Researcher: The target is a DUF86 domain-containing protein from Actinomycetes: MRTDAELAREALAHLDILRAHLDRGDYSDVLISDAVNMRLAAAIEVIERTSDDFRERAFGDRWKDIWSTRNRIAHGYAAVDGTILRATIENDLPAFESALRILLT

The starting nanobody, numbered sequentially along its chain, is: EVQLVESGGGLVQAGGSLRLSCAASGFIFSLSPMGWYRQAPGKQRVVVASIDYNGSTNYPDSVKGRFTISRDNAKNTVYLQMNSLKPEDTAVYYCAKRFVKDGRPPHWGQGTQVTVSS

Co-folded model of the target and the binder:
Amino acid sequence: MRTDAELAREALAHLDILRAHLDRGDYSDVLISDAVNMRLAAAIEVIERTSDDFRERAFGDRWKDIWSTRNRIAHGYAAVDGTILRATIENDLPAFESALRILLT
Amino acid sequence: EVQLVESGGGLVQAGGSLRLSCAASGFIFSLSPMGWYRQAPGKQRVVVASIDYNGSTNYPDSVKGRFTISRDNAKNTVYLQMNSLKPEDTAVYYCAKRFVKDGRPPHWGQGTQVTVSS
């Protein structure tokens, strides 16, 4: 049984690997975007396993949109949603990560 | 394609200040570690400031307290504020996109000359 803190650290580890994938090429390269998207989905799936209280404190009403991002990846919408996922990563990923780190301190 | 364009260099008297800017494109800027490096004539290019994706900064002792790196993710821009400049700060200053895993040379801009007169 893993605590909310352990799960949050696992999610952050996925995000570290996500950023390392961007060392190899840009998001416009399908090999890179596939790897990045899978790590993003993995991080969100780990956070889904945290307590309701943890997700409420970290994200509040935004959790529904975060989970929707994971569903877009899982349903294979990358070709249609690639622009949307890129914008999500560019604009929202730092806030997602920051929310996790704040609760771990 | 990674593009880094430095500006703000010039001639300044010792004790003066300059602010360098670097406009970045061709990569996801908000997730990328960035840095400023400098190269004096006949010397190797060395880091003078680094900033991680989360805003954490690092400086060598030679510039600590005088140089400040910052980033504006909305403008895809990284800055270097240089105060209390000394003649030994004279160099070409390069903006750099760094790799998350160290060990590879950064992507470099073309550089901007900073000359500090005594």

Modeller: Every structure and binding outcome here is a computed prediction, and nothing has been measured.

Researcher: With that nanobody as the template, tell me what N54R does to affinity for the target.

Modeller: It lowers predicted affinity sharply. The binder's N54, in CDR2, has no consistent contact with the target, yet with a long, positive arginine there the complex cannot be modelled reliably. The contacts don't explain the loss.

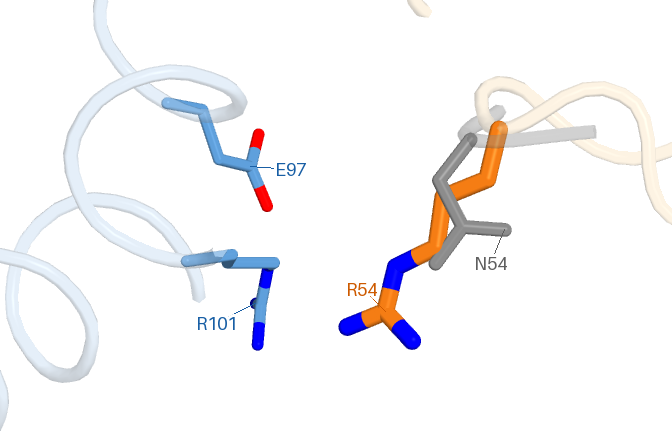
N54R is shown with target E97 and R101, with the old side chain gray, the new one orange and target residues blue. Dashes in these pictures mark polar contacts in a single prediction; the text goes by what most predictions agree on, which may be fewer bonds.

Researcher: Is it correct to say that G26A/R104K outperforms the template?

Modeller: No, it is predicted to underperform badly. The binder's G26 in CDR1 only grazes target D26, and its R104 in CDR3 only grazes target D23. The mutant has no dependable placement. Alanine may restrict a backbone that needs glycine's freedom, but the two mutations can't be judged separately.

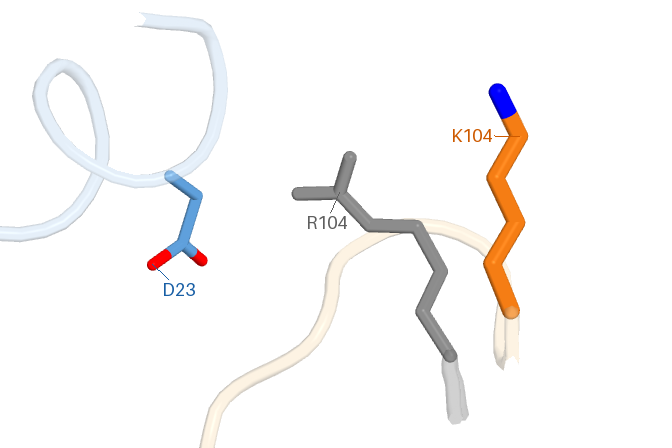
R104K is shown with target D23, the mutant overlaid on the template's pose.

Researcher: Does the G26S/I28V mutant outperform the template at binding?

Modeller: No, its computed binding is far weaker. In CDR1, G26 brushes target D26, while I28 rests against target Y27 and E90. Valine shortens that hydrophobic side chain and serine makes the loop less flexible. Either could be why no convincing complex emerges.

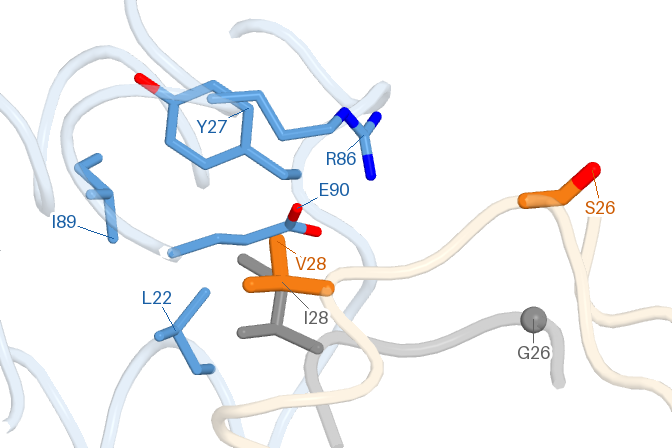
G26S/I28V is shown with target L22, Y27, R86, I89 and E90.

Researcher: Quick question: does F99T make the nanobody bind better?

Modeller: No, it is predicted to bind much worse. The ring of F99, in CDR3, lies against target D23. With the smaller, polar threonine, the binder's position becomes uncertain, which suggests that this template depends on the ring for contact or loop shape.

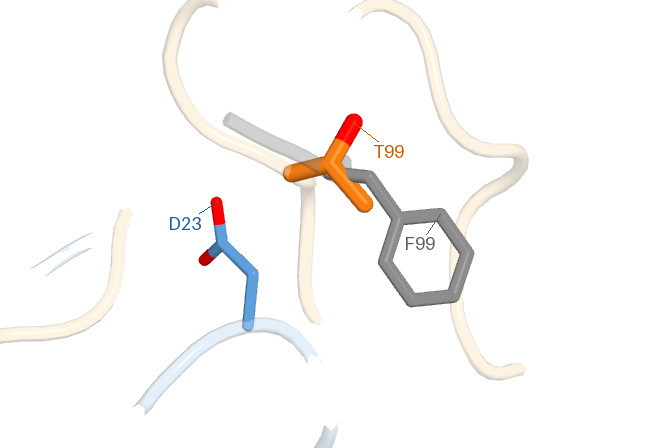
F99T is shown with target D23.

Researcher: What's the verdict on F99N?

Modeller: Unfavourable, with far weaker binding expected. Asparagine could in principle hydrogen-bond to target D23, where the phenylalanine sits, but no trustworthy bound structure appears. Again, a small polar residue seems unable to replace the ring in this template.

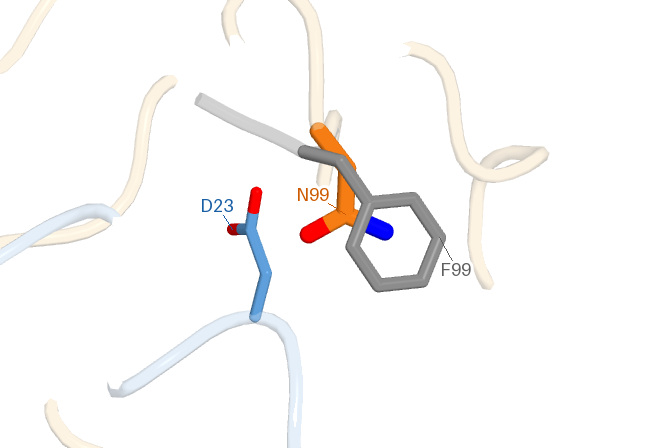
F99N is shown with target D23, the mutant overlaid on the template's pose.

Researcher: If V100R were made, would you call the result a stronger or weaker binder?

Modeller: Much weaker, by prediction. V100 in CDR3 nestles against target R19, A20 and D23, and its backbone hydrogen-bonds to that aspartate. The mutant can't be placed with confidence. Arginine is probably too long for the spot, and its charge may be repelled by target R19.

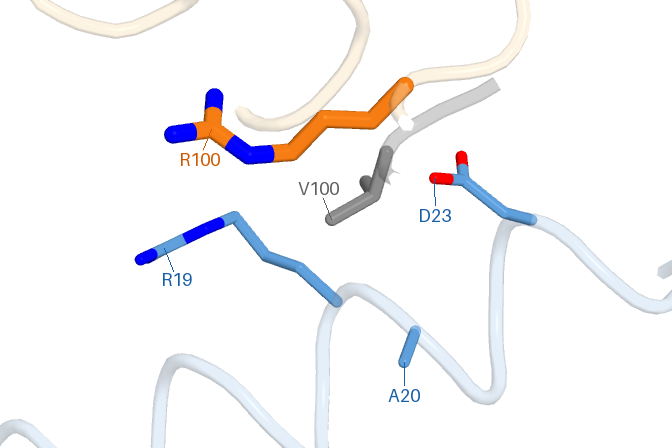
V100R is shown with target R19, A20 and D23.

Researcher: Tell me what Y53F/F99L does to affinity.

Modeller: It greatly lowers the computed affinity, leaving no clear binding mode. Y53 in CDR2 leans on target R19 and hydrogen-bonds to target R19 and E97, and phenylalanine lacks its hydroxyl. Leucine meanwhile removes the binder's ring beside target D23. Either loss could matter.

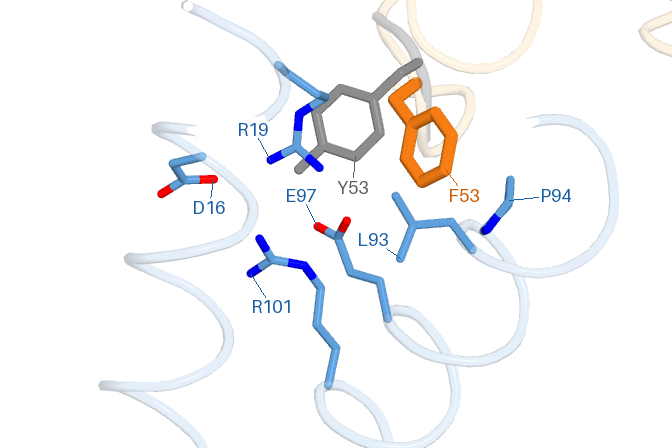
Y53F is shown on the template's pose with target D16, R19, L93, P94, E97 and R101.

Researcher: Is it correct to say that I28H binds better than the template?

Modeller: No, it is modelled as far worse. Isoleucine gives CDR1 a branched, nonpolar surface against target Y27 and E90. Histidine's flat, polar ring probably fits there poorly, though the mutant complex is too uncertain to show how.

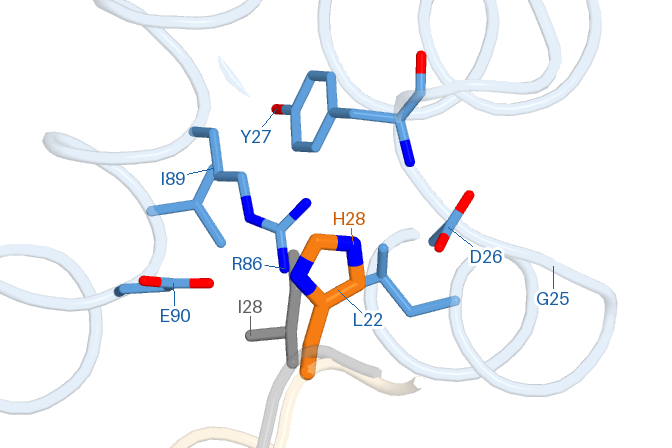
I28H is shown with target residues including L22, Y27, R86, I89 and E90.

Researcher: Does S30K/L31D outperform the template?

Modeller: No, it falls far short in the predictions, with no settled position on the target. In CDR1, S30 hydrogen-bonds to the backbone of target E90, and L31 sits among target R19, L22, L93 and P94. Burying aspartate in that largely hydrophobic patch should be costly, and lysine is unlikely to reproduce serine's short-range bond. Their separate effects are unknown.

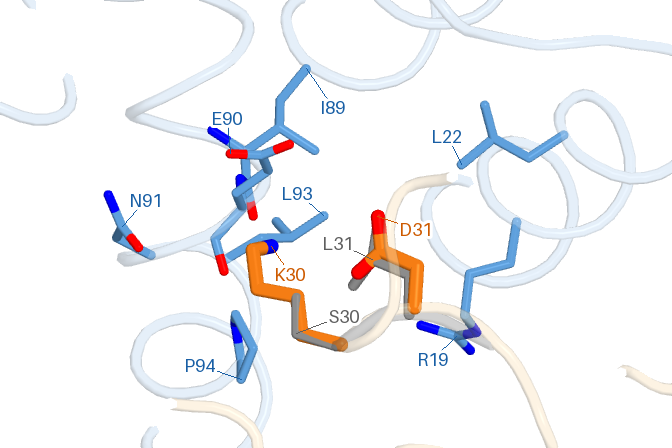
S30K/L31D is shown on the template's pose with target residues including R19, L22, E90, L93 and P94.

Researcher: Does Y53H/P106L make it bind the target better?

Modeller: Yes, predicted binding goes up, and this mutant becomes the template. H53 in CDR2 keeps the hydrogen bonds to target R19 and E97, and now packs against the glutamate as well as the arginine. Histidine can both donate and accept hydrogen bonds, which may suit that oppositely charged pair. In CDR3, L106 just reaches target D23, where proline has no lasting contact. Neither mutation can be credited alone.

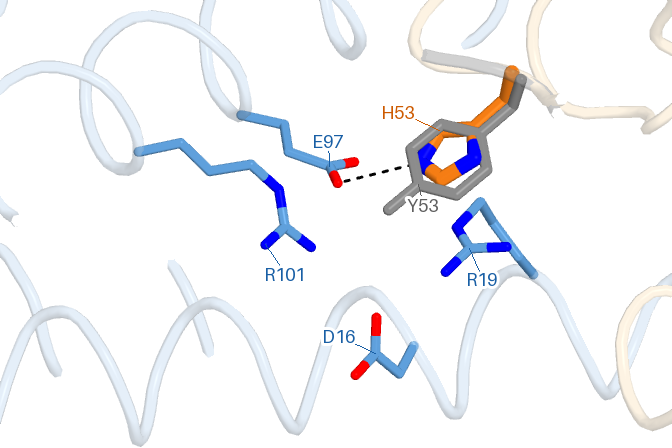
Y53H is shown with target D16, R19, E97 and R101.

Researcher: What's the verdict on I28T/K101E in this new template?

Modeller: Unfavourable, with weaker modelled binding. The binder's position 28 trades packing against target R86 and E90 for a hydrogen bond to target Y27, and its S30 loses the bond to the target E90 backbone. In CDR3, K101's backbone bond to target D23 disappears. The new glutamate touches target A20 and forms a salt bridge with target R24, but brings negative charge close to target D23. Binder K97 also gains a salt bridge to that aspartate. Apparently the new pairings don't repay the losses and repulsion, so the template stays.

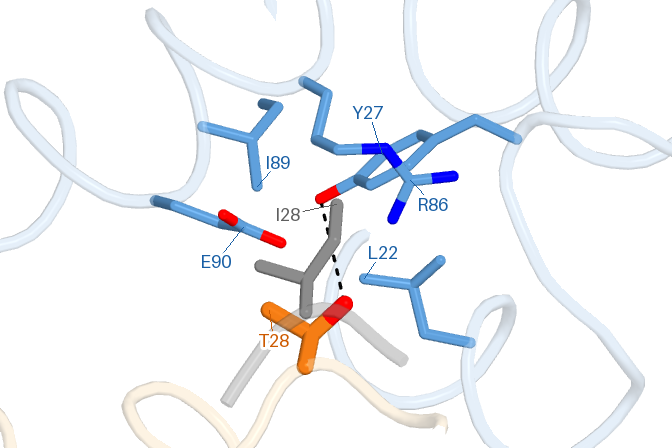
I28T is shown with target L22, Y27, R86, I89 and E90.

Researcher: Would V100Y give a stronger or weaker binder?

Modeller: A far weaker one is predicted. Valine's close fit against target R19, A20 and D23 gives way to an unresolved interface. Since neutral tyrosine fares badly, as arginine does, size is a plausible shared cause.

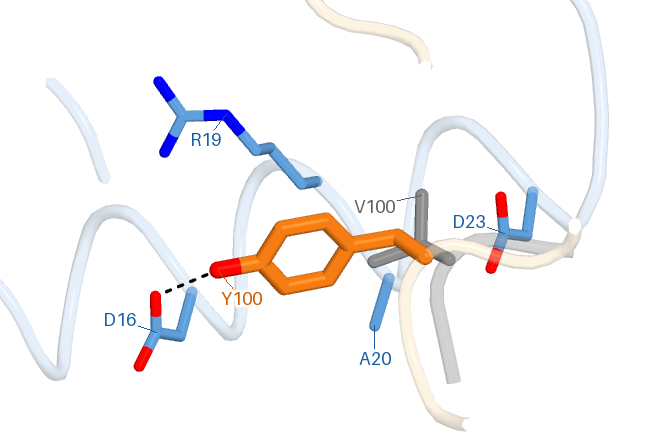
V100Y is shown with target D16, R19, A20 and D23.

Researcher: Tell me what F99T does to affinity now that the template carries Y53H/P106L.

Modeller: It raises predicted affinity, and F99T joins the template. Threonine lies against target D23 just as phenylalanine does, so the contacts don't account for the gain. The same mutation is very damaging in the starting nanobody, so its effect depends on Y53H, P106L or both. Perhaps replacing the proline changes how CDR3 accommodates threonine.

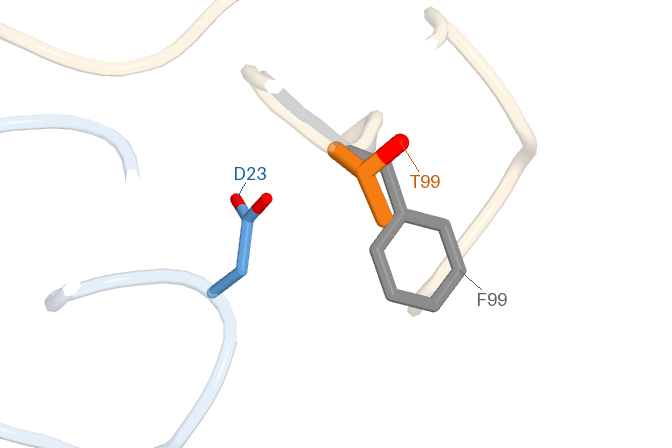
F99T is shown with target D23.

Researcher: Is it correct to say that V100Y/K101L outperforms this template?

Modeller: No, it is expected to bind far less well. Both original CDR3 residues hydrogen-bond to target D23 through their backbones, and the mutant yields no credible complex. Tyrosine alone is very harmful in the previous template, so this says little about leucine.

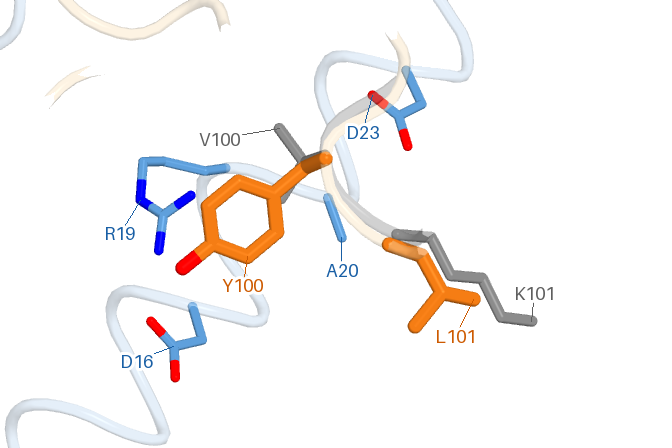
V100Y/K101L is shown on the template's pose with target D16, R19, A20 and D23.

Researcher: Does K97S outperform the template at binding?

Modeller: No, computed binding drops steeply and the binder's orientation becomes unclear. Its K97, at the base of CDR3, only skims target L22, which hardly explains so large an effect. The lysine may support the loop or supply useful positive charge near target D23.

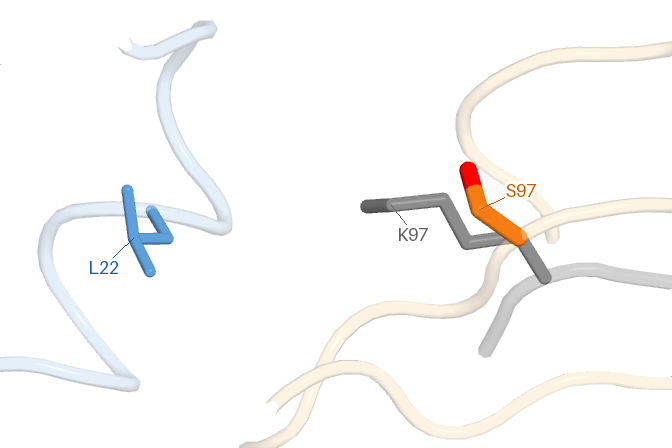
K97S is shown with target L22.

Researcher: Quick question: does H53N/K97A improve binding?

Modeller: No, predicted binding is much worse, without a reliable arrangement to inspect. Asparagine may be too short to keep the binder's H53 bonds to target R19 and E97. Alanine also removes the lysine beside target L22, and given K97S, that alone might be enough.

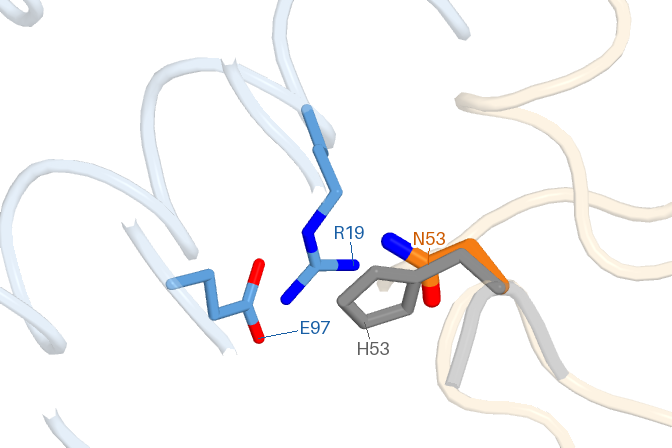
H53N is shown with target R19 and E97, the mutant overlaid on the template's pose.

Researcher: What's the verdict on G26V/I28L?

Modeller: Unfavourable, with weaker binding predicted. CDR1 rearranges its contacts. Position 26 brushes target E90 instead of D26. Position 28 shifts from target Y27, R86 and E90 onto target L22, I89, L93 and P94, with a backbone hydrogen bond to target E90, while binder F27 settles against target L22, Y27 and R86. However, binder S30 loses its bond to the target E90 backbone, and binder L31 leaves target L22. The added hydrophobic contact seems not to compensate.

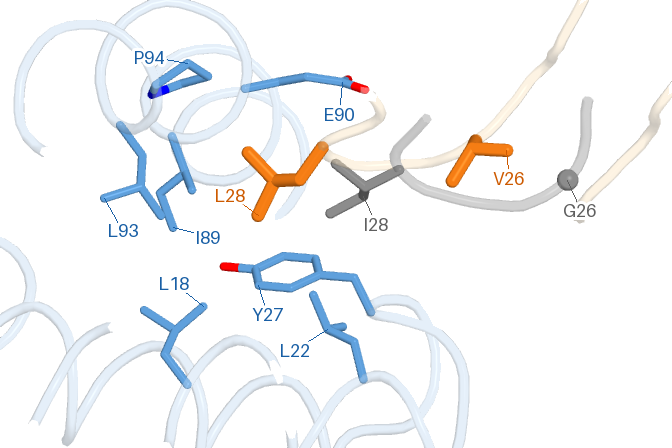
G26V/I28L is shown with target L18, L22, Y27, I89, E90, L93 and P94.

Researcher: Which design comes out best overall?

Modeller: The one carrying Y53H/F99T/P106L. Its predicted binding is far better than the starting nanobody's, with moderate confidence in the modelled interface. Its sequence is: EVQLVESGGGLVQAGGSLRLSCAASGFIFSLSPMGWYRQAPGKQRVVVASIDHNGSTNYPDSVKGRFTISRDNAKNTVYLQMNSLKPEDTAVYYCAKRTVKDGRPLHWGQGTQVTVSS

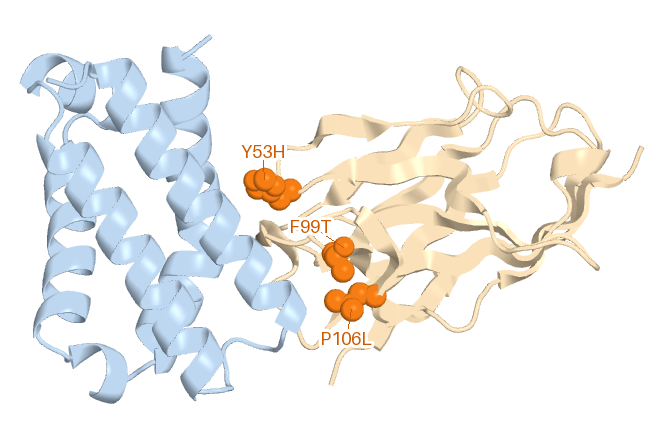
The whole final complex is shown with the target pale blue, the binder pale orange and side chains that differ from the start as orange spheres.

Researcher: What does this target want from a binder?

Modeller: In CDR1, the predictions favour hydrophobic I28 against target Y27, R86 and E90, small polar S30 bonding to the target E90 backbone, and hydrophobic L31 against target R19, L22 and L93. In CDR2, they favour a hydrogen-bonding ring at 53, histidine in the best design, linking target R19 and E97.

CDR3 gathers around target D23. Compact V100 fits beside it, the backbones of V100 and K101 bond to it, and T99 and L106 rest against it, though threonine helps only in the Y53H/P106L background.

The predictions argue against bulk at binder position 100, arginine at 54, histidine at 28 and removing K97. Less certainly, since the evidence comes from paired mutations, they favour keeping the binder's G26 and avoiding negative charge at its positions 31 and 101.